# Mutating a minibinder against a DUF1579 domain-containing protein

The target is a DUF1579 domain-containing protein from a Planctomycetaceae bacterium.

Target sequence: MKMMRLLILAAFLLTSATGFSNASAEDLSGAWKGTWSNSNNRHTGPLRGRFIALNDSQYRAIFRGRFFGILPFRYAVVLDAAEQEDGSIRLRGSTFVSRLYGTFDYDATVRDGHFESTYTSSRFEGTFSMDRRSTRRK

Starting minibinder: ESEMIEILKEFIKELKEAKEQNPISYAFPMALMFFDVMDEAEENLKKGGKDVKEIKKLMKELKKEFKEFQEQVRKEYEADEDE

Here is the predicted structure of the unmutated complex.
């Protein structure tokens, strides 16, 4: 009984510290458009995105864009979402990619229809920056 | 064997592995790495030396592997869109 209460309380505190609800899903809804950039080589290009809720705490972010104006890319990453004290949503992800180049870390904020993310690794740094496109339907 | 040859071989291996797993989840990082590795290899070719022929061969193989990787990413992206 005592151990069960401690486990429940610890789980509740953990949930409260990291928790959020699907109420944030509306803030991430719709189509997003902007730019990606890389600080190391100063390349930049168009970016489009969409977010799909996987569960109460995770989103699949789906991107498409172009390198050099003509080379398309498509990319998807799972991000952990948390509502901040100011009502913005923080999205974070980390993916080991390569023994040569290591781990890519993503740290993003969604506020007032704006998505701003850094991506960083040992050799690369840049941003994904998008605004939600208003749509009247569908 | 030169460090550049080791880098090219390892990255080709990493592209092949990522293509077989979940390539769309690596697509942007792998593209950045591809451009960086190709730029470094081009700089190495400017130096010349005994390894130029092998470096050129591996660069051709890397371009082919990156193209195949991109095709697999496209297939997975279209499958996600359909669902």

Every structure and every verdict on binding here comes from computation, not from experimental measurement.

## 1. Binder positions 25 and 27

What does p.Ser25Asp + p.Ala27Gly do in helix 2? The design ranks higher than the start and becomes the running best. Both positions only graze the target strand around Tyr75, before and after. Asp25 now also approaches target Arg60, whose positive charge may suit it. Elsewhere, binder Gln70 gains a hydrogen bond to the backbone of target Pro72, and binder Glu81 a salt bridge with target Arg64. Neither mutation can be credited alone.

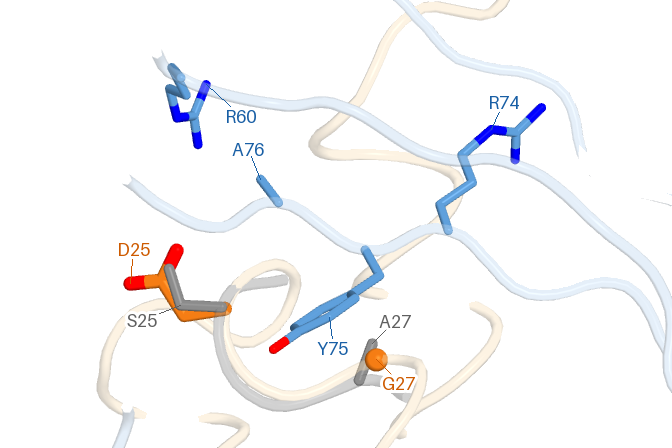
The p.Ser25Asp + p.Ala27Gly sites near target Arg60, Arg74, Tyr75 and Ala76, with old side chains gray, new ones orange and target residues blue. The close-ups each come from a single predicted structure, whose polar contacts are dashed; the text counts only contacts that most of the models share.

## 2. Binder position 24

What happens with the smaller, more polar side chain of p.Ile24Thr? The ranking hardly moves, and the running best stays. In helix 2, Ile24 lies along target Arg74, Tyr75 and Ala76, making a backbone hydrogen bond with Ala76. Thr24 keeps only Arg74. Binder Asp25 takes over the backbone bond and forms a salt bridge with target Arg74, which may offset the loss.

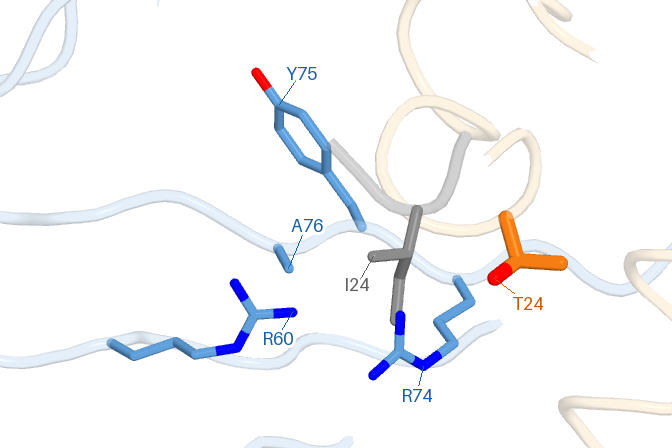
The p.Ile24Thr site beside target Arg60, Arg74, Tyr75 and Ala76.

## 3. Binder positions 28 and 36

How does helix 2 respond to p.Phe28Asn + p.Asp36Phe? It ranks far lower, and the pair is dropped. Phe28 normally sits among the target's aromatic Trp36, Phe67, Phe73, Tyr75, Tyr119 and Phe128, while Asp36 hydrogen-bonds to target Tyr101 and pairs with Arg123. The mutant has no reliable predicted placement. A small amide seems a poor filling for an aromatic pocket, but the polar bonds at 36 are removed too.

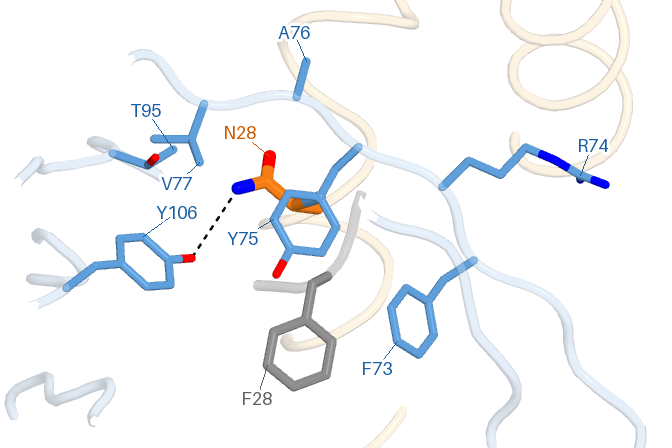
The p.Phe28Asn site with target Phe73, Arg74, Tyr75, Ala76, Thr95 and Tyr106.

## 4. Binder positions 32 and 77

Where does p.Leu32Phe + p.Tyr77Asp land? Far below the running best. Leu32, in helix 2, nestles against target Phe67, Phe104, Tyr119 and Phe124. The bulkier Phe32 leaves Phe104 and reaches Trp36 and Asn38. In helix 3, Asp77 trades tyrosine's contact with target Arg64 for salt bridges to Arg64 and Arg74. Either a poorer fit at 32 or the missing ring at 77 could outweigh those charge pairs.

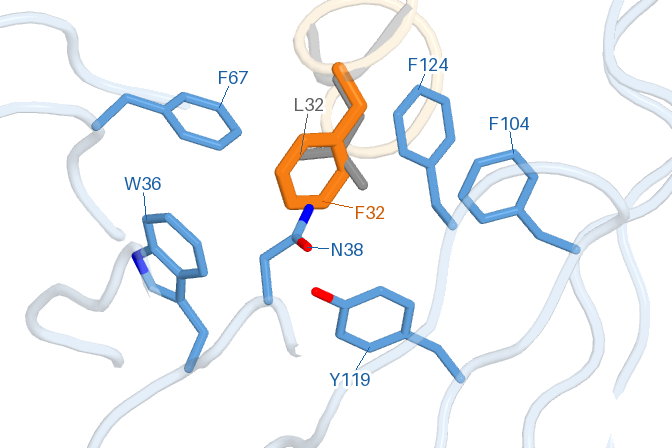
The p.Leu32Phe site among target Trp36, Asn38, Phe67, Phe104, Tyr119 and Phe124.

## 5. Binder position 33

What comes of a branched side chain in helix 2, p.Met33Ile? This design ranks higher and is carried forward. Met33 touches target Val97, Ser98, Tyr101 and Phe124, whereas Ile33 keeps only Tyr101, so its own contacts do not explain the gain. Binder Met30 now meets target Val97, and binder Tyr26 meets target Thr95. Perhaps the compact isoleucine lets its neighbors settle closer.

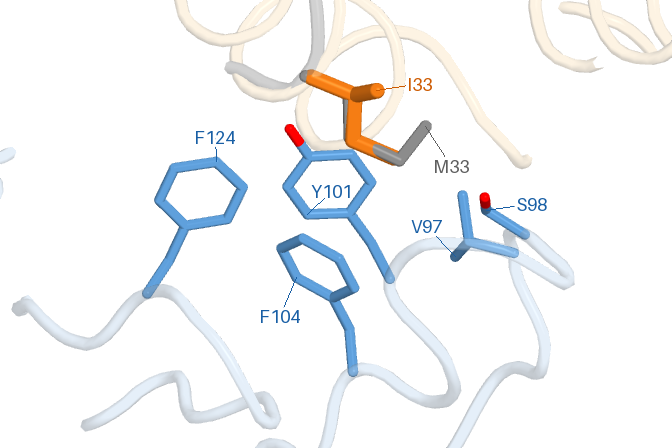
The p.Met33Ile site near target Val97, Ser98, Tyr101, Phe104 and Phe124.

## 6. Binder positions 70 and 73

How does helix 3 take p.Gln70His + p.Val73Ala? The result ranks lower and is set aside. Gln70 only brushes target Pro72 in this model, while His70 rests against it and hydrogen-bonds to its backbone. Meanwhile, shortening binder Val73 to alanine nearly removes its contact with target Arg74. That lost packing may matter more than the new bond, though the mutations are not tested separately.

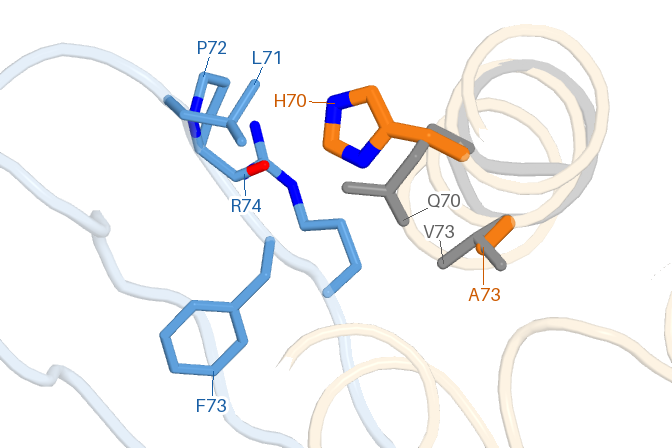
The p.Gln70His + p.Val73Ala sites facing target Leu71, Pro72, Phe73 and Arg74.

## 7. Binder positions 28 and 35

What if aliphatic side chains replace rings in helix 2, through p.Phe28Val + p.Phe35Leu? The design ranks far lower and is discarded. Phe28 had filled the aromatic pocket, and Phe35 had covered target Phe67, Phe68 and Leu71. Again the prediction cannot place the binder with confidence. Both replacements are hydrophobic, which suggests that size or ring shape matters at one or both sites.

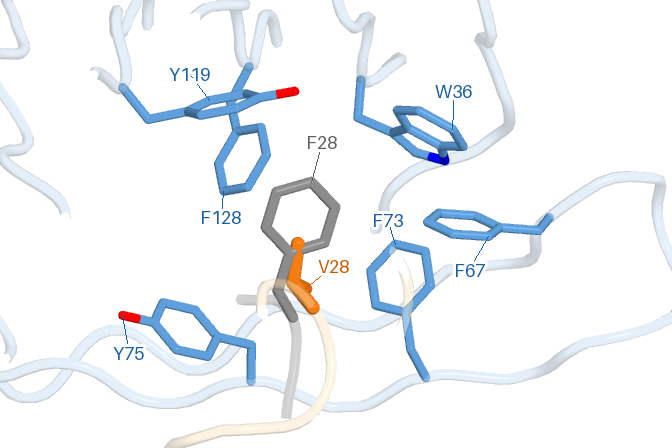
The p.Phe28Val site among target Trp36, Phe67, Phe73, Tyr75, Tyr119 and Phe128.

## 8. Binder positions 14 and 24

What follows from p.Glu14Met + p.Ile24Leu? The ranking falls far lower, so neither is kept. Glu14, in helix 1, hydrogen-bonds to target Ser98 and the backbone of Arg99. Met14 touches Val97 and Ser98 but cannot reproduce those bonds. Leu24 contacts target Arg74 in place of Tyr75 and Ala76, losing the backbone bond. The whole binder shifts, plausibly because separate anchors loosen together.

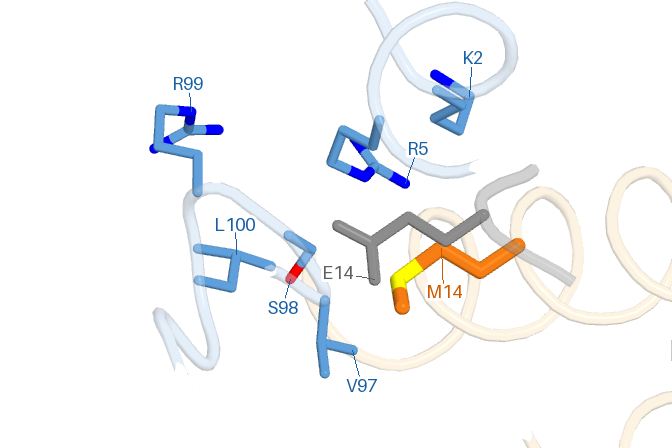
The p.Glu14Met site beside target Val97, Ser98, Arg99 and Leu100.

## 9. Binder positions 36 and 74

How does the binder fare with p.Asp36Tyr + p.Arg74Gln? It ranks higher, giving a new running best. Tyr36 gives up aspartate's hydrogen bond to target Tyr101 and salt bridge with Arg123. Instead it lies against Tyr101, Arg123 and Phe124 and hydrogen-bonds to Arg123. A ring with a polar tip seems well matched to this mixed patch. In helix 3, position 74 only skims the target's own Arg74 either way, but glutamine may ease charge repulsion, so the credit cannot be divided.

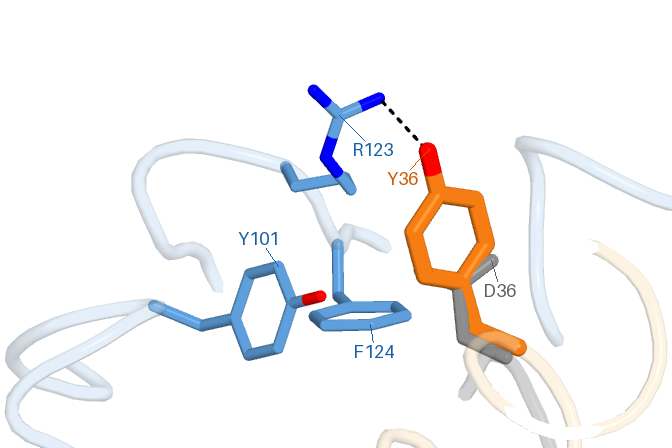
The p.Asp36Tyr site with target Tyr101, Arg123 and Phe124.

## 10. Binder positions 24 and 32

What is the effect of p.Ile24Lys + p.Leu32Phe? This pair ranks far lower and goes no further. Lys24 loses the backbone bond to target Ala76 and brings a positive charge close to target Arg74. Phe32 keeps leucine's contact with target Phe124 but exchanges Tyr119 for Asn38 and Phe67. Phe32 has now accompanied two large drops, though never as the only mutation.

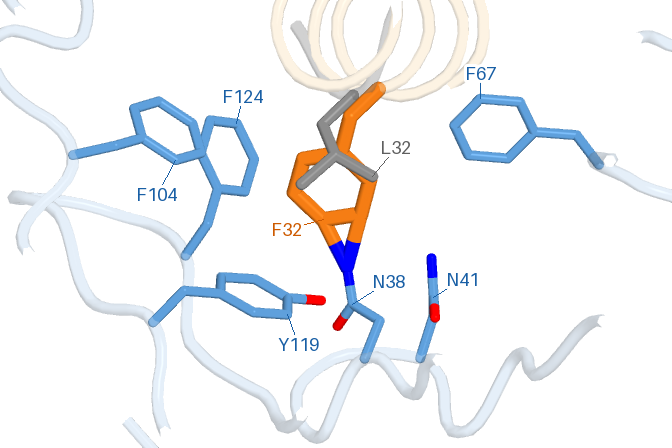
The p.Leu32Phe site near target Asn38, Phe67, Phe104, Tyr119 and Phe124.

## 11. Binder positions 37 and 47

Does p.Val37Ile + p.Lys47Ala change the picture? The design ranks about level, leaving the running best in place. In helix 2, valine and isoleucine at 37 both lean on target Tyr101, and neither residue at 47 makes lasting contact with the target. The extra carbon at 37 apparently finds nothing new to cover.

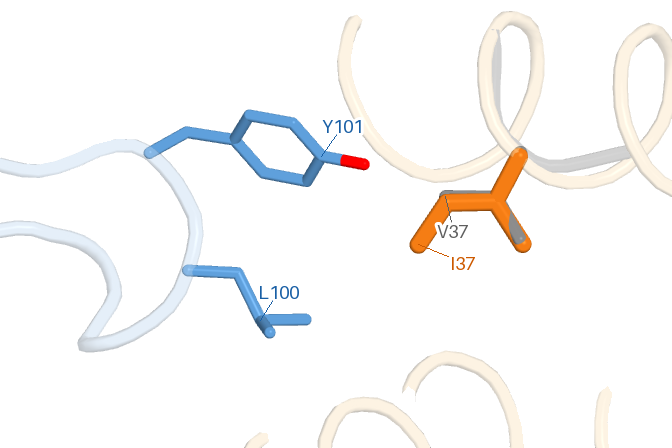
The p.Val37Ile site next to target Leu100 and Tyr101.

## 12. Binder position 24

What does p.Ile24Thr do on the present background? This time it ranks lower, and Ile24 stays. As in step 2, threonine keeps only target Arg74, and binder Asp25 takes over the backbone bond to Ala76. Binder Tyr26 again loses target Val97, but now so does binder Met30, whose contact arose in step 5. The same mutation may cost more once there is more packing to disturb.

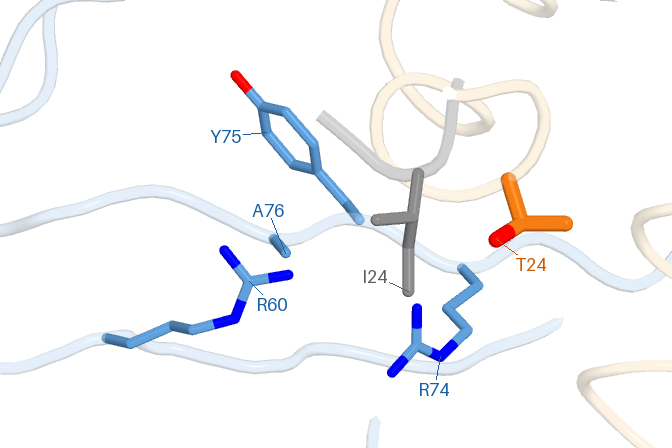
The p.Ile24Thr site alongside target Arg60, Arg74, Tyr75 and Ala76.

## 13. Binder position 33

And what about p.Ile33Thr? It ranks lower and is not adopted. In the running best, Ile33 reaches both target Tyr101 and Phe124. Thr33 retains only Tyr101, and binder Tyr26 loses target Val97. Threonine is branched like isoleucine but smaller and polar, so this site appears to prefer a compact, fully nonpolar side chain.

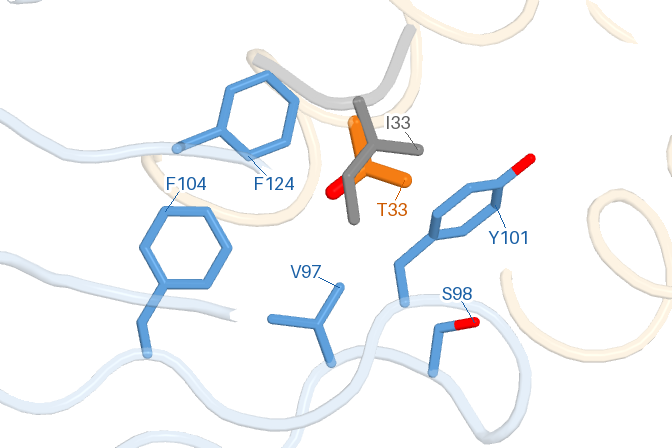
The p.Ile33Thr site near target Val97, Ser98, Tyr101, Phe104 and Phe124.

## 14. Binder positions 11 and 24

What results from p.Phe11Ala + p.Ile24Thr? The combination ranks far lower and is left behind. Thr24 repeats its earlier rearrangement, while position 11 in helix 1 only grazes target Leu100 with either side chain. The drop exceeds that of step 12, implicating Ala11, though its direct contacts do not show why. Binder Glu14 stops resting against target Arg99, so Phe11 may help position helix 1.

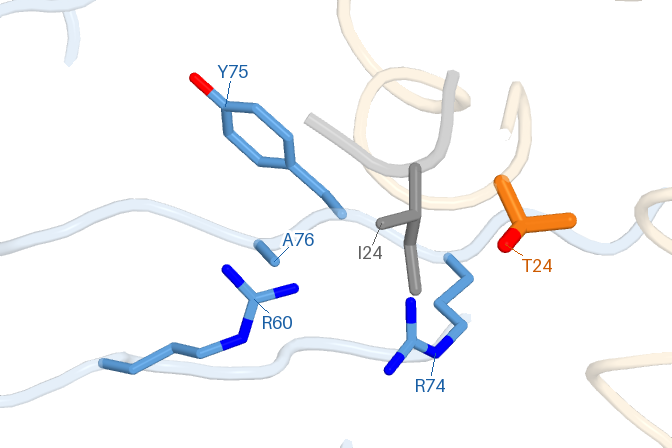
The p.Ile24Thr site with target Arg60, Arg74, Tyr75 and Ala76.

## 15. Binder positions 24 and 66

Where does p.Ile24Tyr + p.Phe66Val leave the design? It ranks far lower, and the running best holds. Tyr24 still touches target Arg74, but its backbone bond moves from Ala76 to Tyr75, and binder Tyr26 and Met30 lose target Val97. In helix 3, Val66 meets target Leu71 more firmly than Phe66 did. The altered backbone pairing may misalign helix 2, or the smaller residue at 66 may weaken the binder's core.

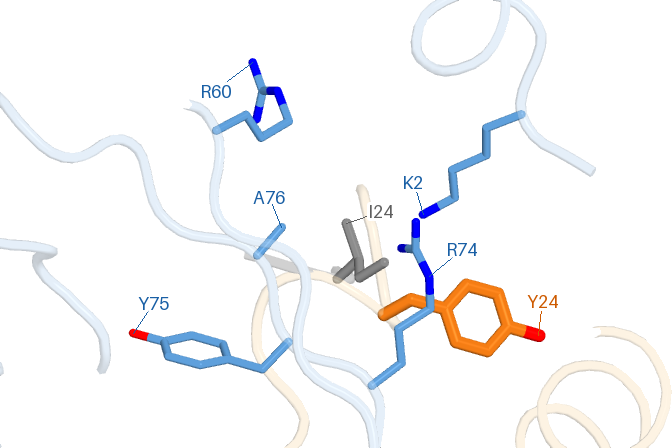
The p.Ile24Tyr site beside target Arg60, Arg74, Tyr75 and Ala76.

## 16. Binder positions 17 and 33

How does p.Glu17Met + p.Ile33Arg compare? It ranks far lower and is not retained. Glu17, in helix 1, forms a salt bridge with target Arg99, whereas Met17 finds no stable partner. Binder Glu10 and Glu14 also lose bonds to Arg99. Arg33 keeps target Tyr101 and hydrogen-bonds to Ser98, but leaves Phe124. Removing an acid and adding a base near this positively charged loop could both contribute.

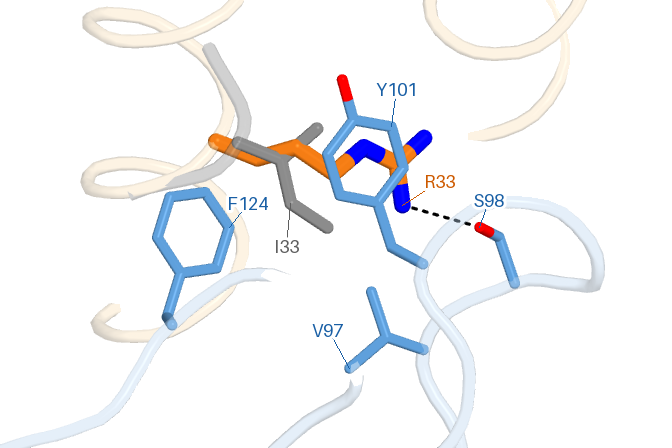
The p.Ile33Arg site among target Val97, Ser98, Tyr101 and Phe124.

## 17. Binder position 31

What does removing a methyl group with p.Ala31Gly do? The ranking is essentially unchanged, so Ala31 remains. In helix 2, alanine rests on target Phe67, which glycine scarcely reaches, and binder Tyr26 regains target Thr95. The methyl contact seems minor, or that gain balances its loss.

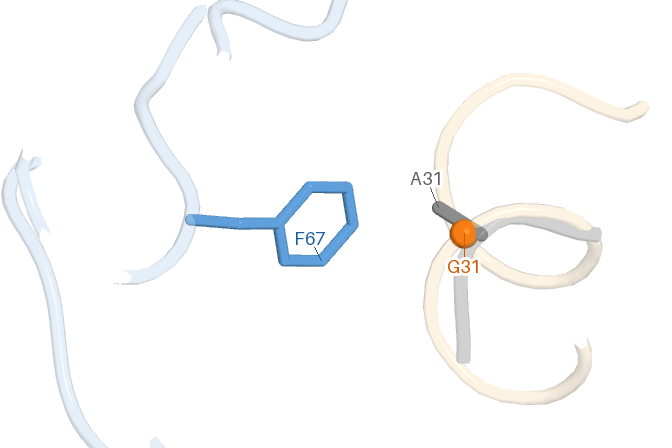
The p.Ala31Gly site facing target Phe67.

## What the target asks of a binder

The best design overall comes from step 9 and carries p.Ser25Asp + p.Ala27Gly + p.Met33Ile + p.Asp36Tyr + p.Arg74Gln. It ranks far higher than the start, with a confidently predicted interface.

Final sequence: ESEMIEILKEFIKELKEAKEQNPIDYGFPMALIFFYVMDEAEENLKKGGKDVKEIKKLMKELKKEFKEFQEQVQKEYEADEDE

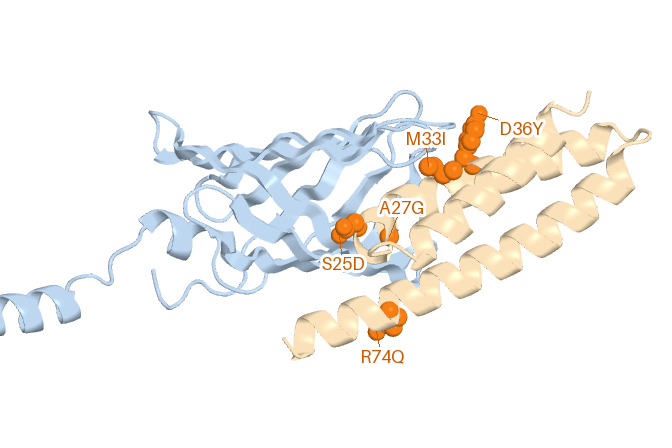
The whole final complex, with the target pale blue, the binder pale orange and side chains that differ from the start as orange spheres.

The predictions favor a helix 2 that fits hydrophobic side chains to the target's aromatic surface: phenylalanine at binder positions 28 and 35, leucine at 32 and tyrosine at 36, although these were only tested in pairs of mutations. Single mutations support isoleucine at 33, over methionine or threonine, and isoleucine over threonine at 24 in the final design, where it holds the backbone bond to target Ala76. Positions 31, 37 and 47 tolerate the changes tried.

Around that center, the predictions favor acidic Glu14 and Glu17 in helix 1 facing the target's Ser98–Arg99 loop, with binder Phe11 retained. In helix 3, they favor Val73 and Tyr77 against target Arg74. They argue against shrinking the central rings, enlarging position 32 or adding positive charge near the target's arginines, and a new salt bridge or hydrogen bond does not reliably make up for disturbed packing.